A phenylalanine in a helix, with an aspartate beside it, marks the site considered here on a DUF4325 domain-containing protein from Pseudomonadota. The binder is a 112-residue nanobody. All structures and outcomes are computed from models of the interface, and none is measured.

Target sequence: MKPMMKTCNISIARDFSTVPAGRYATDGDVSGEVFRECLLRPVLLKGLQVTIDLDDTEGYGSSFLEEAFGGLVREGFTANQLKTMITFISHEDPSLIEEILTYIDDAQRNQH

Starting nanobody: EVQLVESGGGLVQAGGSLRLSCVASGIDIGTEPLAWYRQPPGNERDWVATILVSLTRYADSVKGRFTVSRDNAKNTLYLQMNSLEPEDTATYYCWDLFEQIWGQGTLVTVSS

Co-folded model of the target and the binder:
């Protein structure tokens, strides 16, 4: 029996920035750390299922994605939790999904 | 039950100002990601502004003219609209990203 879960739909382009960039908050207001702390971590702490739509931005740097998602692991989420709670949409560039999952797995491995 | 109720719309001359309110119940707006959208007559709903815990974002068309703020004691989100133009005419909606709900809307008409 599957639990009934409310799904929160986040579009990075609509809800955060069309030009996400940078790693830390000191790099700018649309950095990976800011996205993580202002949207990702709060929605996950509420126990919501979340769909993250990556389309319609000017693109993503590795430091943005690694800090946003790998950073969740460093903040105490497990890779299993994240893969269970988060679904990605990336029709324009499906390889971003593989890149993000790699950052999550690498961060989990480095917690030892 | 989560509810959002907008108010403060009306008729205003171009160049004027108006402040909209969105009163929330069932959530704590201090940490909730909230947004303002607007729907011009006969058109689709357009994003206006988003307020996160530590970041406020604005559509290019309203930057410098519109300001979003919260009053946590009243559980109320505000949209201060200055230098209004006829193209600002729309029904304005409050949106809760996590709960995925809209308010009923408040009509703003800007006459030339």
């Amino acid at each position: 029996m599957k639990p009934m879960m409310k799904t929160c739909n986040i579009s990075i382009a609509r809800d955060f920035s069309t030009v996400p960039a940078g790693r830390y908050a000191t790099d700018g207001d649309v950095s990976g750390e800011v996205f993580r702390e202002c949207l990702l971590r709060p929605v996950l702490l509420k126990g919501l299922q979340v769909t993250i739509d990556l389309d319609d931005t000017e693109g993503y740097g590795s430091s943005f994605l690694e800090e946003a998602f790998g950073g969740l692991v460093r903040e105490g989420f497990t890779a299993n939790q994240l893969k269970t709670m988060i679904t990605f949409i990336s029709h324009e560039d499906p390889s971003l999904i593989e890149e993000i999952l790699t950052y999550i797995d690498d961060a989990q491995r480095n917690q030892h | 039950e989560v509810q959002l109720v907008e108010s403060g719309g009306g008729l205003v001359q171009a160049g004027g100002s108006l402040r909209l309110s969105c009163v929330a119940s069932g959530i704590d707006i201090g940490t909730e990601p909230l947004a303002w959208y607007r729907q011009p007559p006969g058109n689709e709903r357009d994003w206006v502004a988003t307020i996160l815990v530590s970041l406020t974002r604005y559509a290019d068309s309203v930057k410098g003219r519109f300001t979003v703020s919260r009053d946590n004691a009243k559980n109320t989100l505000y949209l201060q609209m200055n230098s209004l133009e006829p193209e600002d005419t729309a029904t304005y909606y409050c949106w809760d990203l996590f709960e995925q709900i809209w308010g009923q809307g408040t009509l703003v008409t800007v006459s030339s």

Residues are numbered sequentially along each chain, not by an antibody scheme. Each variant is compared with the parent sequence, the best design up to that point.

Is binding to the target preserved, improved, or reduced following V53L?

Prediction: Improved. In the binder's CDR2, valine makes no lasting contact, whereas the longer leucine reaches target C38. Binder Q100 also meets target K6, but loses its hydrogen bond to N9, and the salt bridges from binder E32 and E99 to target K46 and K6 disappear. The new nonpolar contact may outweigh these losses. V53L is carried forward.

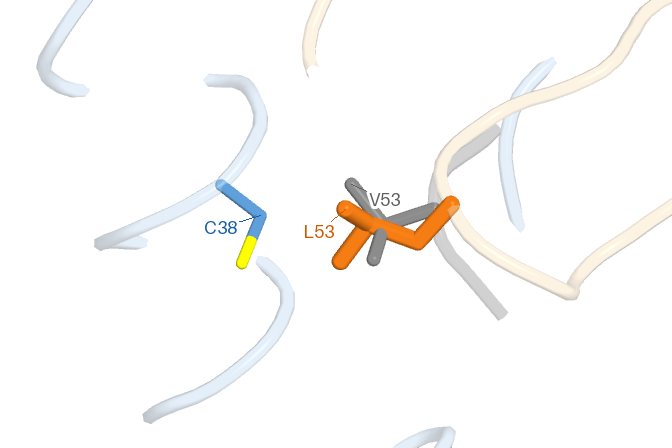
V53L beside target C38, with the old binder laid onto the new pose; the old side chain is gray, the new one orange and the target's residues blue. In every panel, a dashed line is a polar contact in that particular model; the description keeps to bonds found in a majority of the models.

After T31N+L55I, does the binder bind the target more or less avidly?

Prediction: More avidly, it seems. Binder position 31, in CDR1, stays clear of the target either way. In CDR2, isoleucine keeps leucine's contact with target F16 but gives up D29 and V30, and binder E99 loses a backbone hydrogen bond to target K6. These contacts do not explain the gain, and neither mutation can be credited alone. Both join the parent sequence.

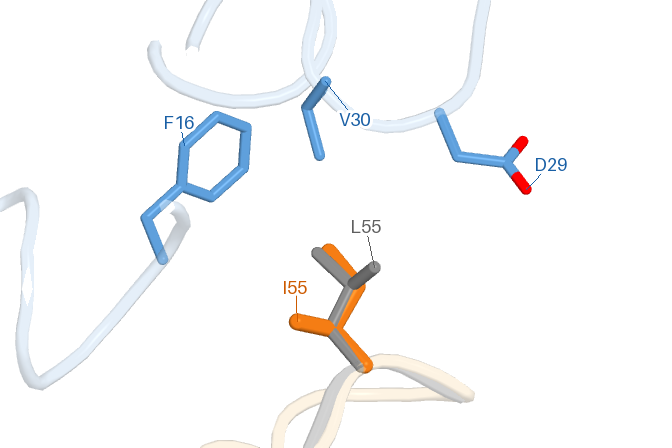
L55I with target F16, D29 and V30.

Would D28T+P33L+I55L be a stronger or a weaker candidate for binding the target?

Prediction: Much weaker, it seems. Binder position 28, in CDR1, makes no consistent contact before or after. Leucine at 33 keeps proline's contact with target L39 and adds D15, while leucine at 55 adds V30 to F16. The added contacts leave the drop unexplained.

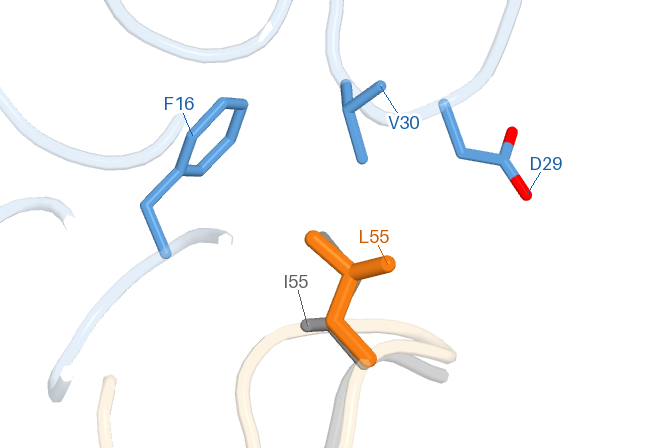
I55L with target F16, D29 and V30.

True or false: relative to the parent sequence, D28T+P33L would favor binding.

Prediction: False; it would strongly disfavor binding. Binder T28 stays off the target and L33 still meets target L39, but the nanobody shifts. Its Y37 gains a hydrogen bond to target D15 and its L97 reaches V43, while its L52, L53 and I55 leave target L39, C38 and F16. Losing this CDR2 grip is a plausible cause.

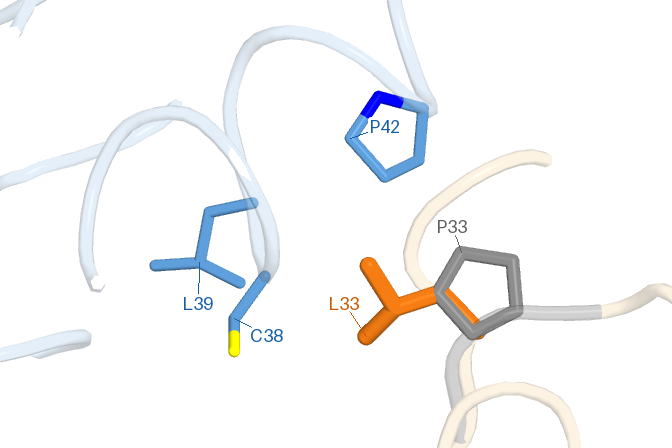
P33L with target C38, L39 and P42, the old binder laid onto the new pose.

How would you characterise the effect of P33L+I55L on binding?

Prediction: Unfavorable; binding suffers. Binder L33 touches target D15 as well as L39, and L55 rests on F16 as isoleucine does, so the contacts offer no clear reason. The drop is smaller than with D28T included, suggesting that D28T carries a cost in this background.

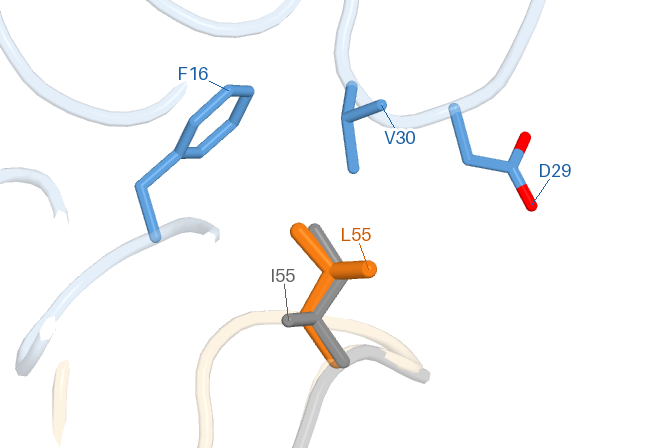
I55L with target F16, D29 and V30.

What's the verdict on P33L alone?

Prediction: Unfavorable, with much weaker binding. Binder L33 adds target P42 to L39, and the nanobody again moves. Its L52 trades target L39 for P42, its L53 leaves C38 and its framework W47 leaves R14, while its Y37 and R57 gain hydrogen bonds to target D15 and the D29 backbone. Proline restrains a backbone, so replacing it may unsettle CDR1 in this parent sequence.

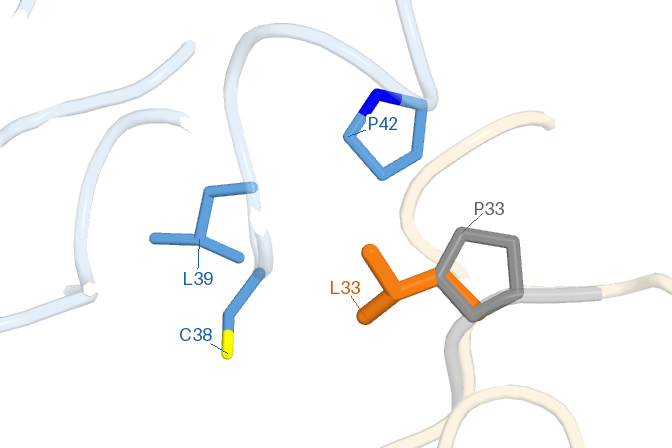
P33L with target C38, L39 and P42, the old binder laid onto the new pose.

Is binding preserved, improved, or reduced following F98W+E99D?

Prediction: Greatly reduced. In the binder's CDR3, F98 lies against target L39, P42, V43 and K46. Tryptophan retains only P42 and K46, although binder L97 picks up L39. Aspartate at 99 keeps the salt bridge that glutamate makes with target K46 in the parent sequence. A poor fit of the larger ring is plausible, though the mutations are not separated.

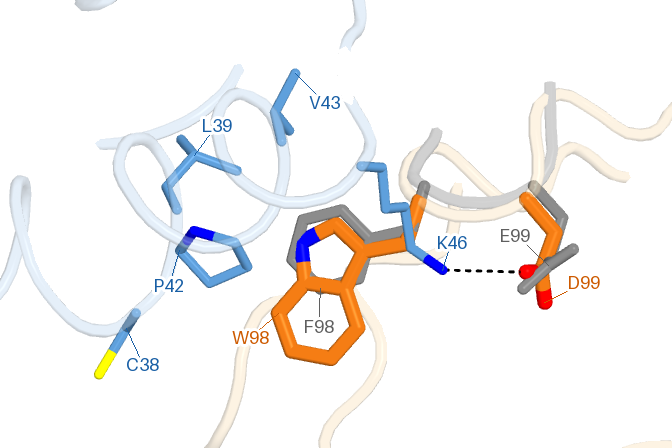
F98W+E99D with target L39, P42, V43 and K46.

After I55Y+R57F+Q100F, does the binder bind more or less avidly?

Prediction: Far less avidly, it seems. No reliable complex emerges. In the parent sequence, binder I55 touches target F16, R57 lies along R14 and F16 and hydrogen-bonds to the A13 backbone, and Q100 meets K6 and C8. Phenylalanine cannot supply that hydrogen bond, and the rings may crowd the site, but no single cause can be assigned.

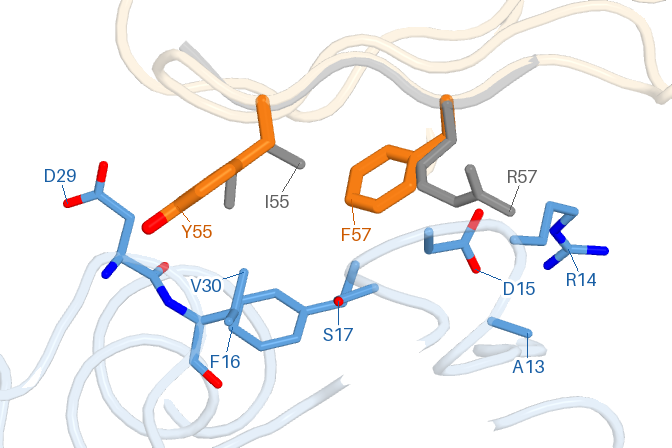
R57F and I55Y near target A13, R14 and F16, the variant laid onto the earlier design's pose.

Would L52H+I55V be a stronger or a weaker candidate?

Prediction: Much weaker, it seems. The model cannot place this variant with confidence. Binder L52 and I55, both in CDR2, normally cover target L39 and F16. Histidine is more polar and valine shorter, so either may suit these nonpolar partners poorly.

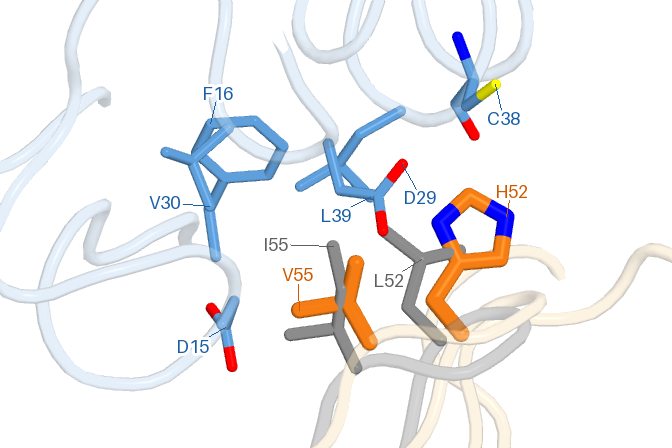
L52H+I55V near target F16 and L39.

True or false: relative to the parent sequence, L97V would favor binding.

Prediction: False; it would disfavor binding considerably. Leucine in the binder's CDR3 rests against C8, on a target strand, whereas valine only grazes it. Binder L52 gains target C38, evidently without compensating. Valine is probably too short to fill this space.

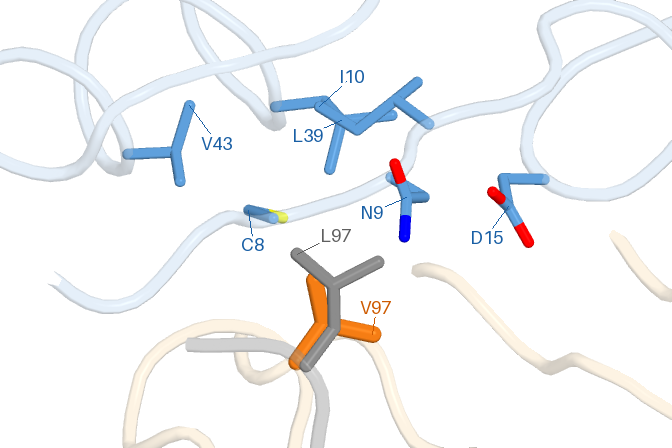
L97V with target C8 and its surroundings.

How would you characterise the effect of L52I?

Prediction: Very unfavorable; binding suffers badly. The parent's L52 contacts target L39, but with isoleucine no trustworthy binding position is found. Both side chains are nonpolar and equal in size, so shape is the likely issue: isoleucine branches closer to the backbone.

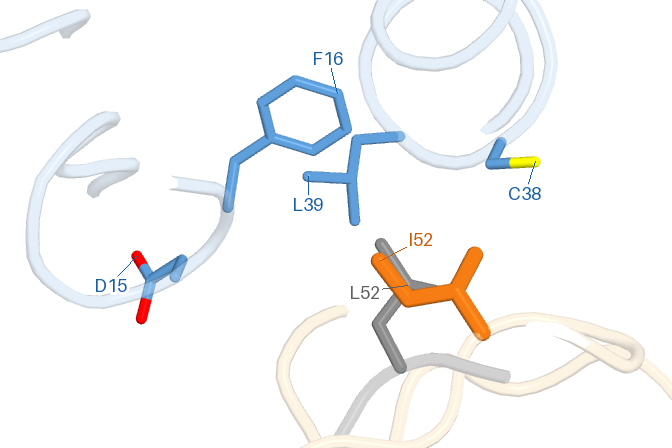
L52I near target C38 and L39.

What's the verdict on L53M+R57A+F98L?

Prediction: Unfavorable, with far weaker binding. Binder M53 keeps target C38. Alanine at 57 merely brushes target R14, losing F16 and the hydrogen bond to A13. Leucine at 98 holds target P42 and V43 but not L39 or K46. Either shortened side chain could account for the decline.

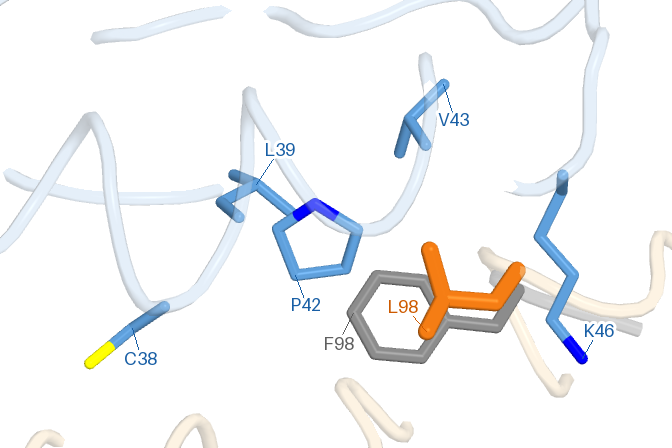
F98L with target L39, P42, V43 and K46.

Is binding preserved, improved, or reduced following I55M+L97Y?

Prediction: Sharply reduced. Binder Y97 keeps target C8 and adds a hydrogen bond to D15. Methionine at 55 moves from target F16 to C38, which binder L52 also reaches, and binder R57 leaves F16 too. Uncovering that ring may cost more than the hydrogen bond returns.

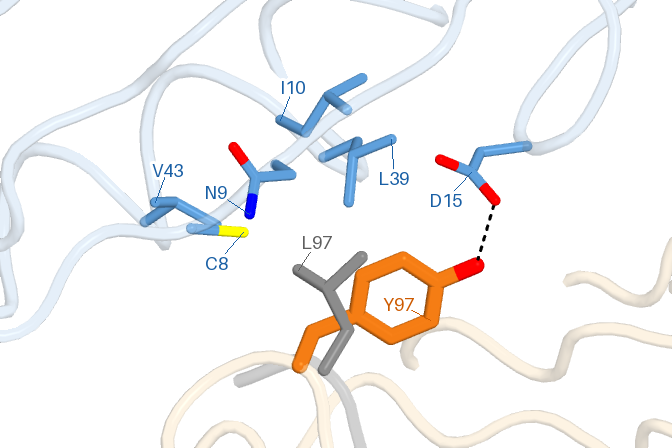
L97Y with target C8 and D15.

After Q100V, does the binder bind more or less avidly?

Prediction: Less avidly, it seems. Glutamine in the binder's CDR3 spans target K6 and C8, while the shorter valine reaches only K6. Binder L97 also leaves C8 for D15, and L52 gains C38. Reduced cover of target C8 is a likely reason.

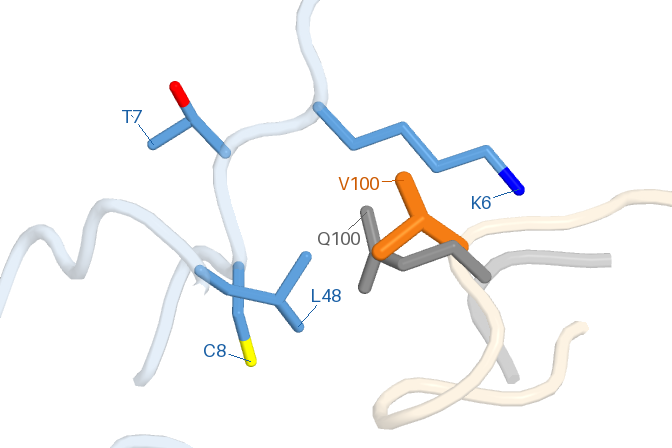
Q100V with target K6 and C8.

Would E32H+P33L+I55L be a stronger or a weaker candidate?

Prediction: Much stronger, it seems. Binder L33 adds target D15 to L39, and L55 adds V30 to F16. Position 32, in CDR1, has no persistent contact as glutamate or histidine. Yet P33L+I55L alone fares worse than the parent sequence, so E32H makes the difference in this background. It may act through loop shape or by removing a negative charge; the contacts do not say. All three mutations are carried forward.

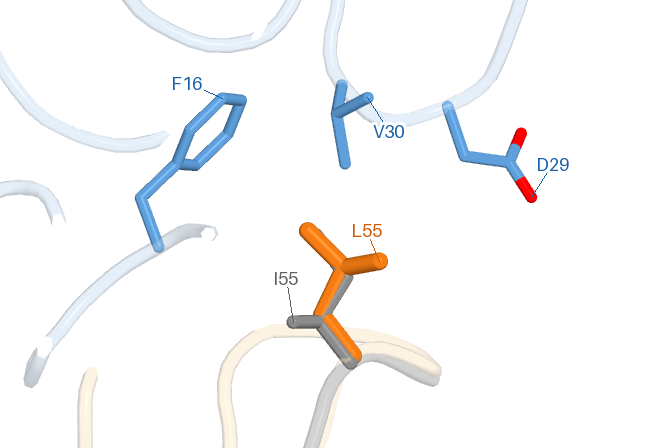
I55L with target F16, D29 and V30.

True or false: relative to the new parent sequence, T50I+L97Y would favor binding.

Prediction: False; it would heavily disfavor binding. The complex can no longer be modelled reliably. Binder T50, in CDR2, normally touches target D15, and L97 touches C8. Isoleucine removes a hydroxyl near an acidic side chain and tyrosine adds bulk, and either might be responsible.

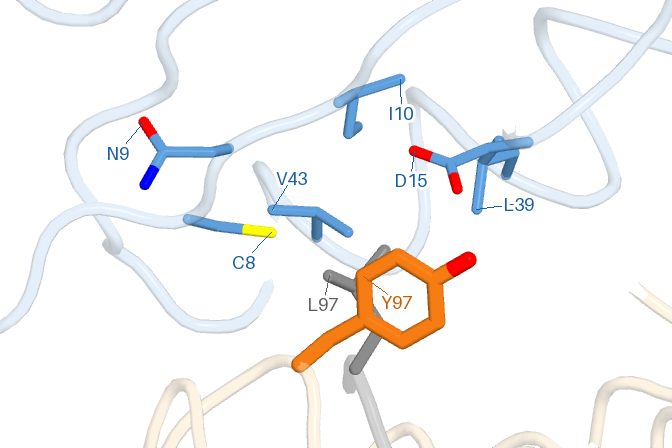
L97Y near target C8 and D15.

How would you characterise the effect of F98S?

Prediction: Strongly unfavorable; binding suffers. The binder's phenylalanine covers target L39, P42 and V43, while serine touches only P42. Binder T50 loses target D15, and L55 and R57 lose F16, although L52 gains F16 and C38 and L53 gains D29. A small polar side chain probably leaves this nonpolar helix face underfilled.

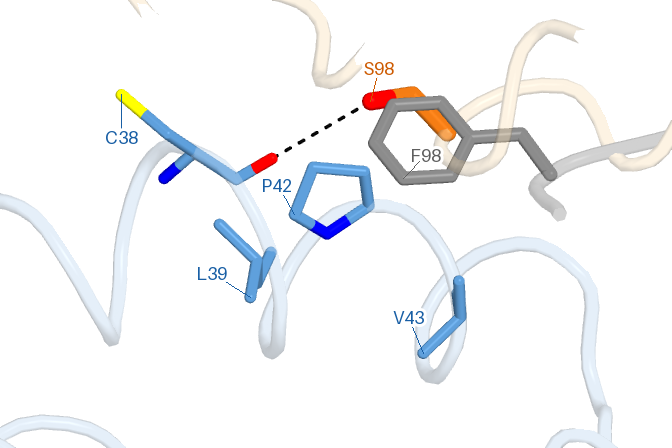
F98S with target L39, P42 and V43.

What's the verdict on L55I+T56R+L97K?

Prediction: Unfavorable, with much weaker binding. Binder I55 keeps target F16 but loses V30, and position 56 stays off the target. Lysine at 97 abandons target C8 for a salt bridge with D15 and a hydrogen bond to the N9 backbone. Binder T50 gains hydrogen bonds to target D15 and the R14 backbone, and L52 reaches C38. The polar gains may not repay the nonpolar losses, though no mutation is isolated.

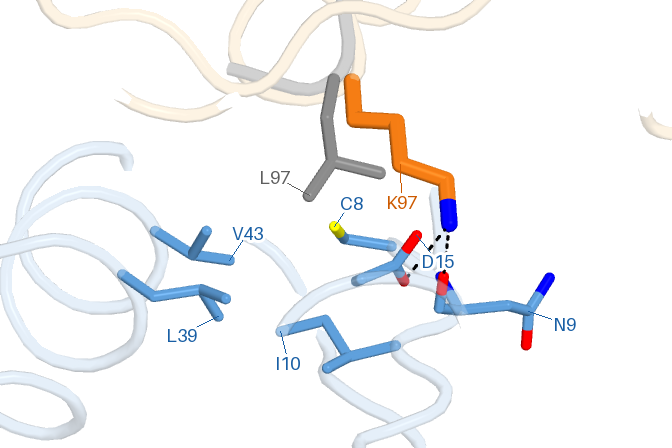
L97K with target C8, N9 and D15.

The best design overall is the E32H+P33L+I55L variant. It differs from the start by T31N+E32H+P33L+V53L, with position 55 back to leucine. It is predicted to bind far better than the start, through a confidently modelled interface.

Final nanobody: EVQLVESGGGLVQAGGSLRLSCVASGIDIGNHLLAWYRQPPGNERDWVATILLSLTRYADSVKGRFTVSRDNAKNTLYLQMNSLEPEDTATYYCWDLFEQIWGQGTLVTVSS

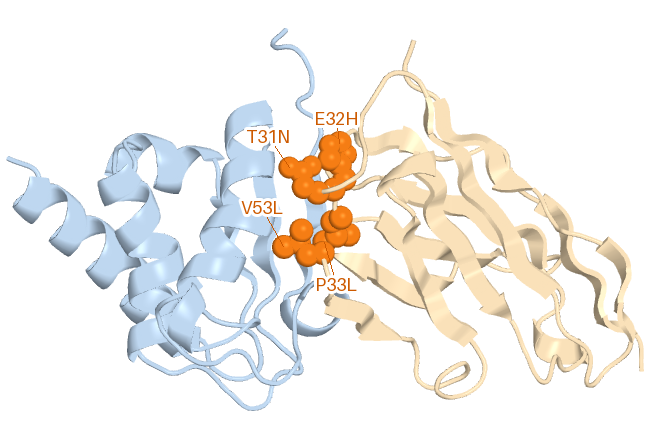
The final complex, with the target pale blue, the binder pale orange and side chains that differ from the start as orange spheres.

For this target, the predictions favor closely fitted nonpolar side chains. They prefer binder F98 across target L39, P42 and V43, with leucines at 52 against L39, at 53 against C38 and at 97 against C8. Leucine or isoleucine at binder 55 covers target F16, depending on the background. Leucine at binder 33 is favored only in the company of H32 and L55.

Around this core, the favored design keeps binder R57 at the target's A13 backbone, R14 and F16, along with W47 at R14, T50 at D15, E99 paired with K46 and Q100 reaching K6, C8 and L48. The predictions discourage valine at binder 97 or 100, isoleucine at 52 and serine at 98. Combinations that add bulky rings, or exchange nonpolar cover for extra polar bonds, also fare poorly.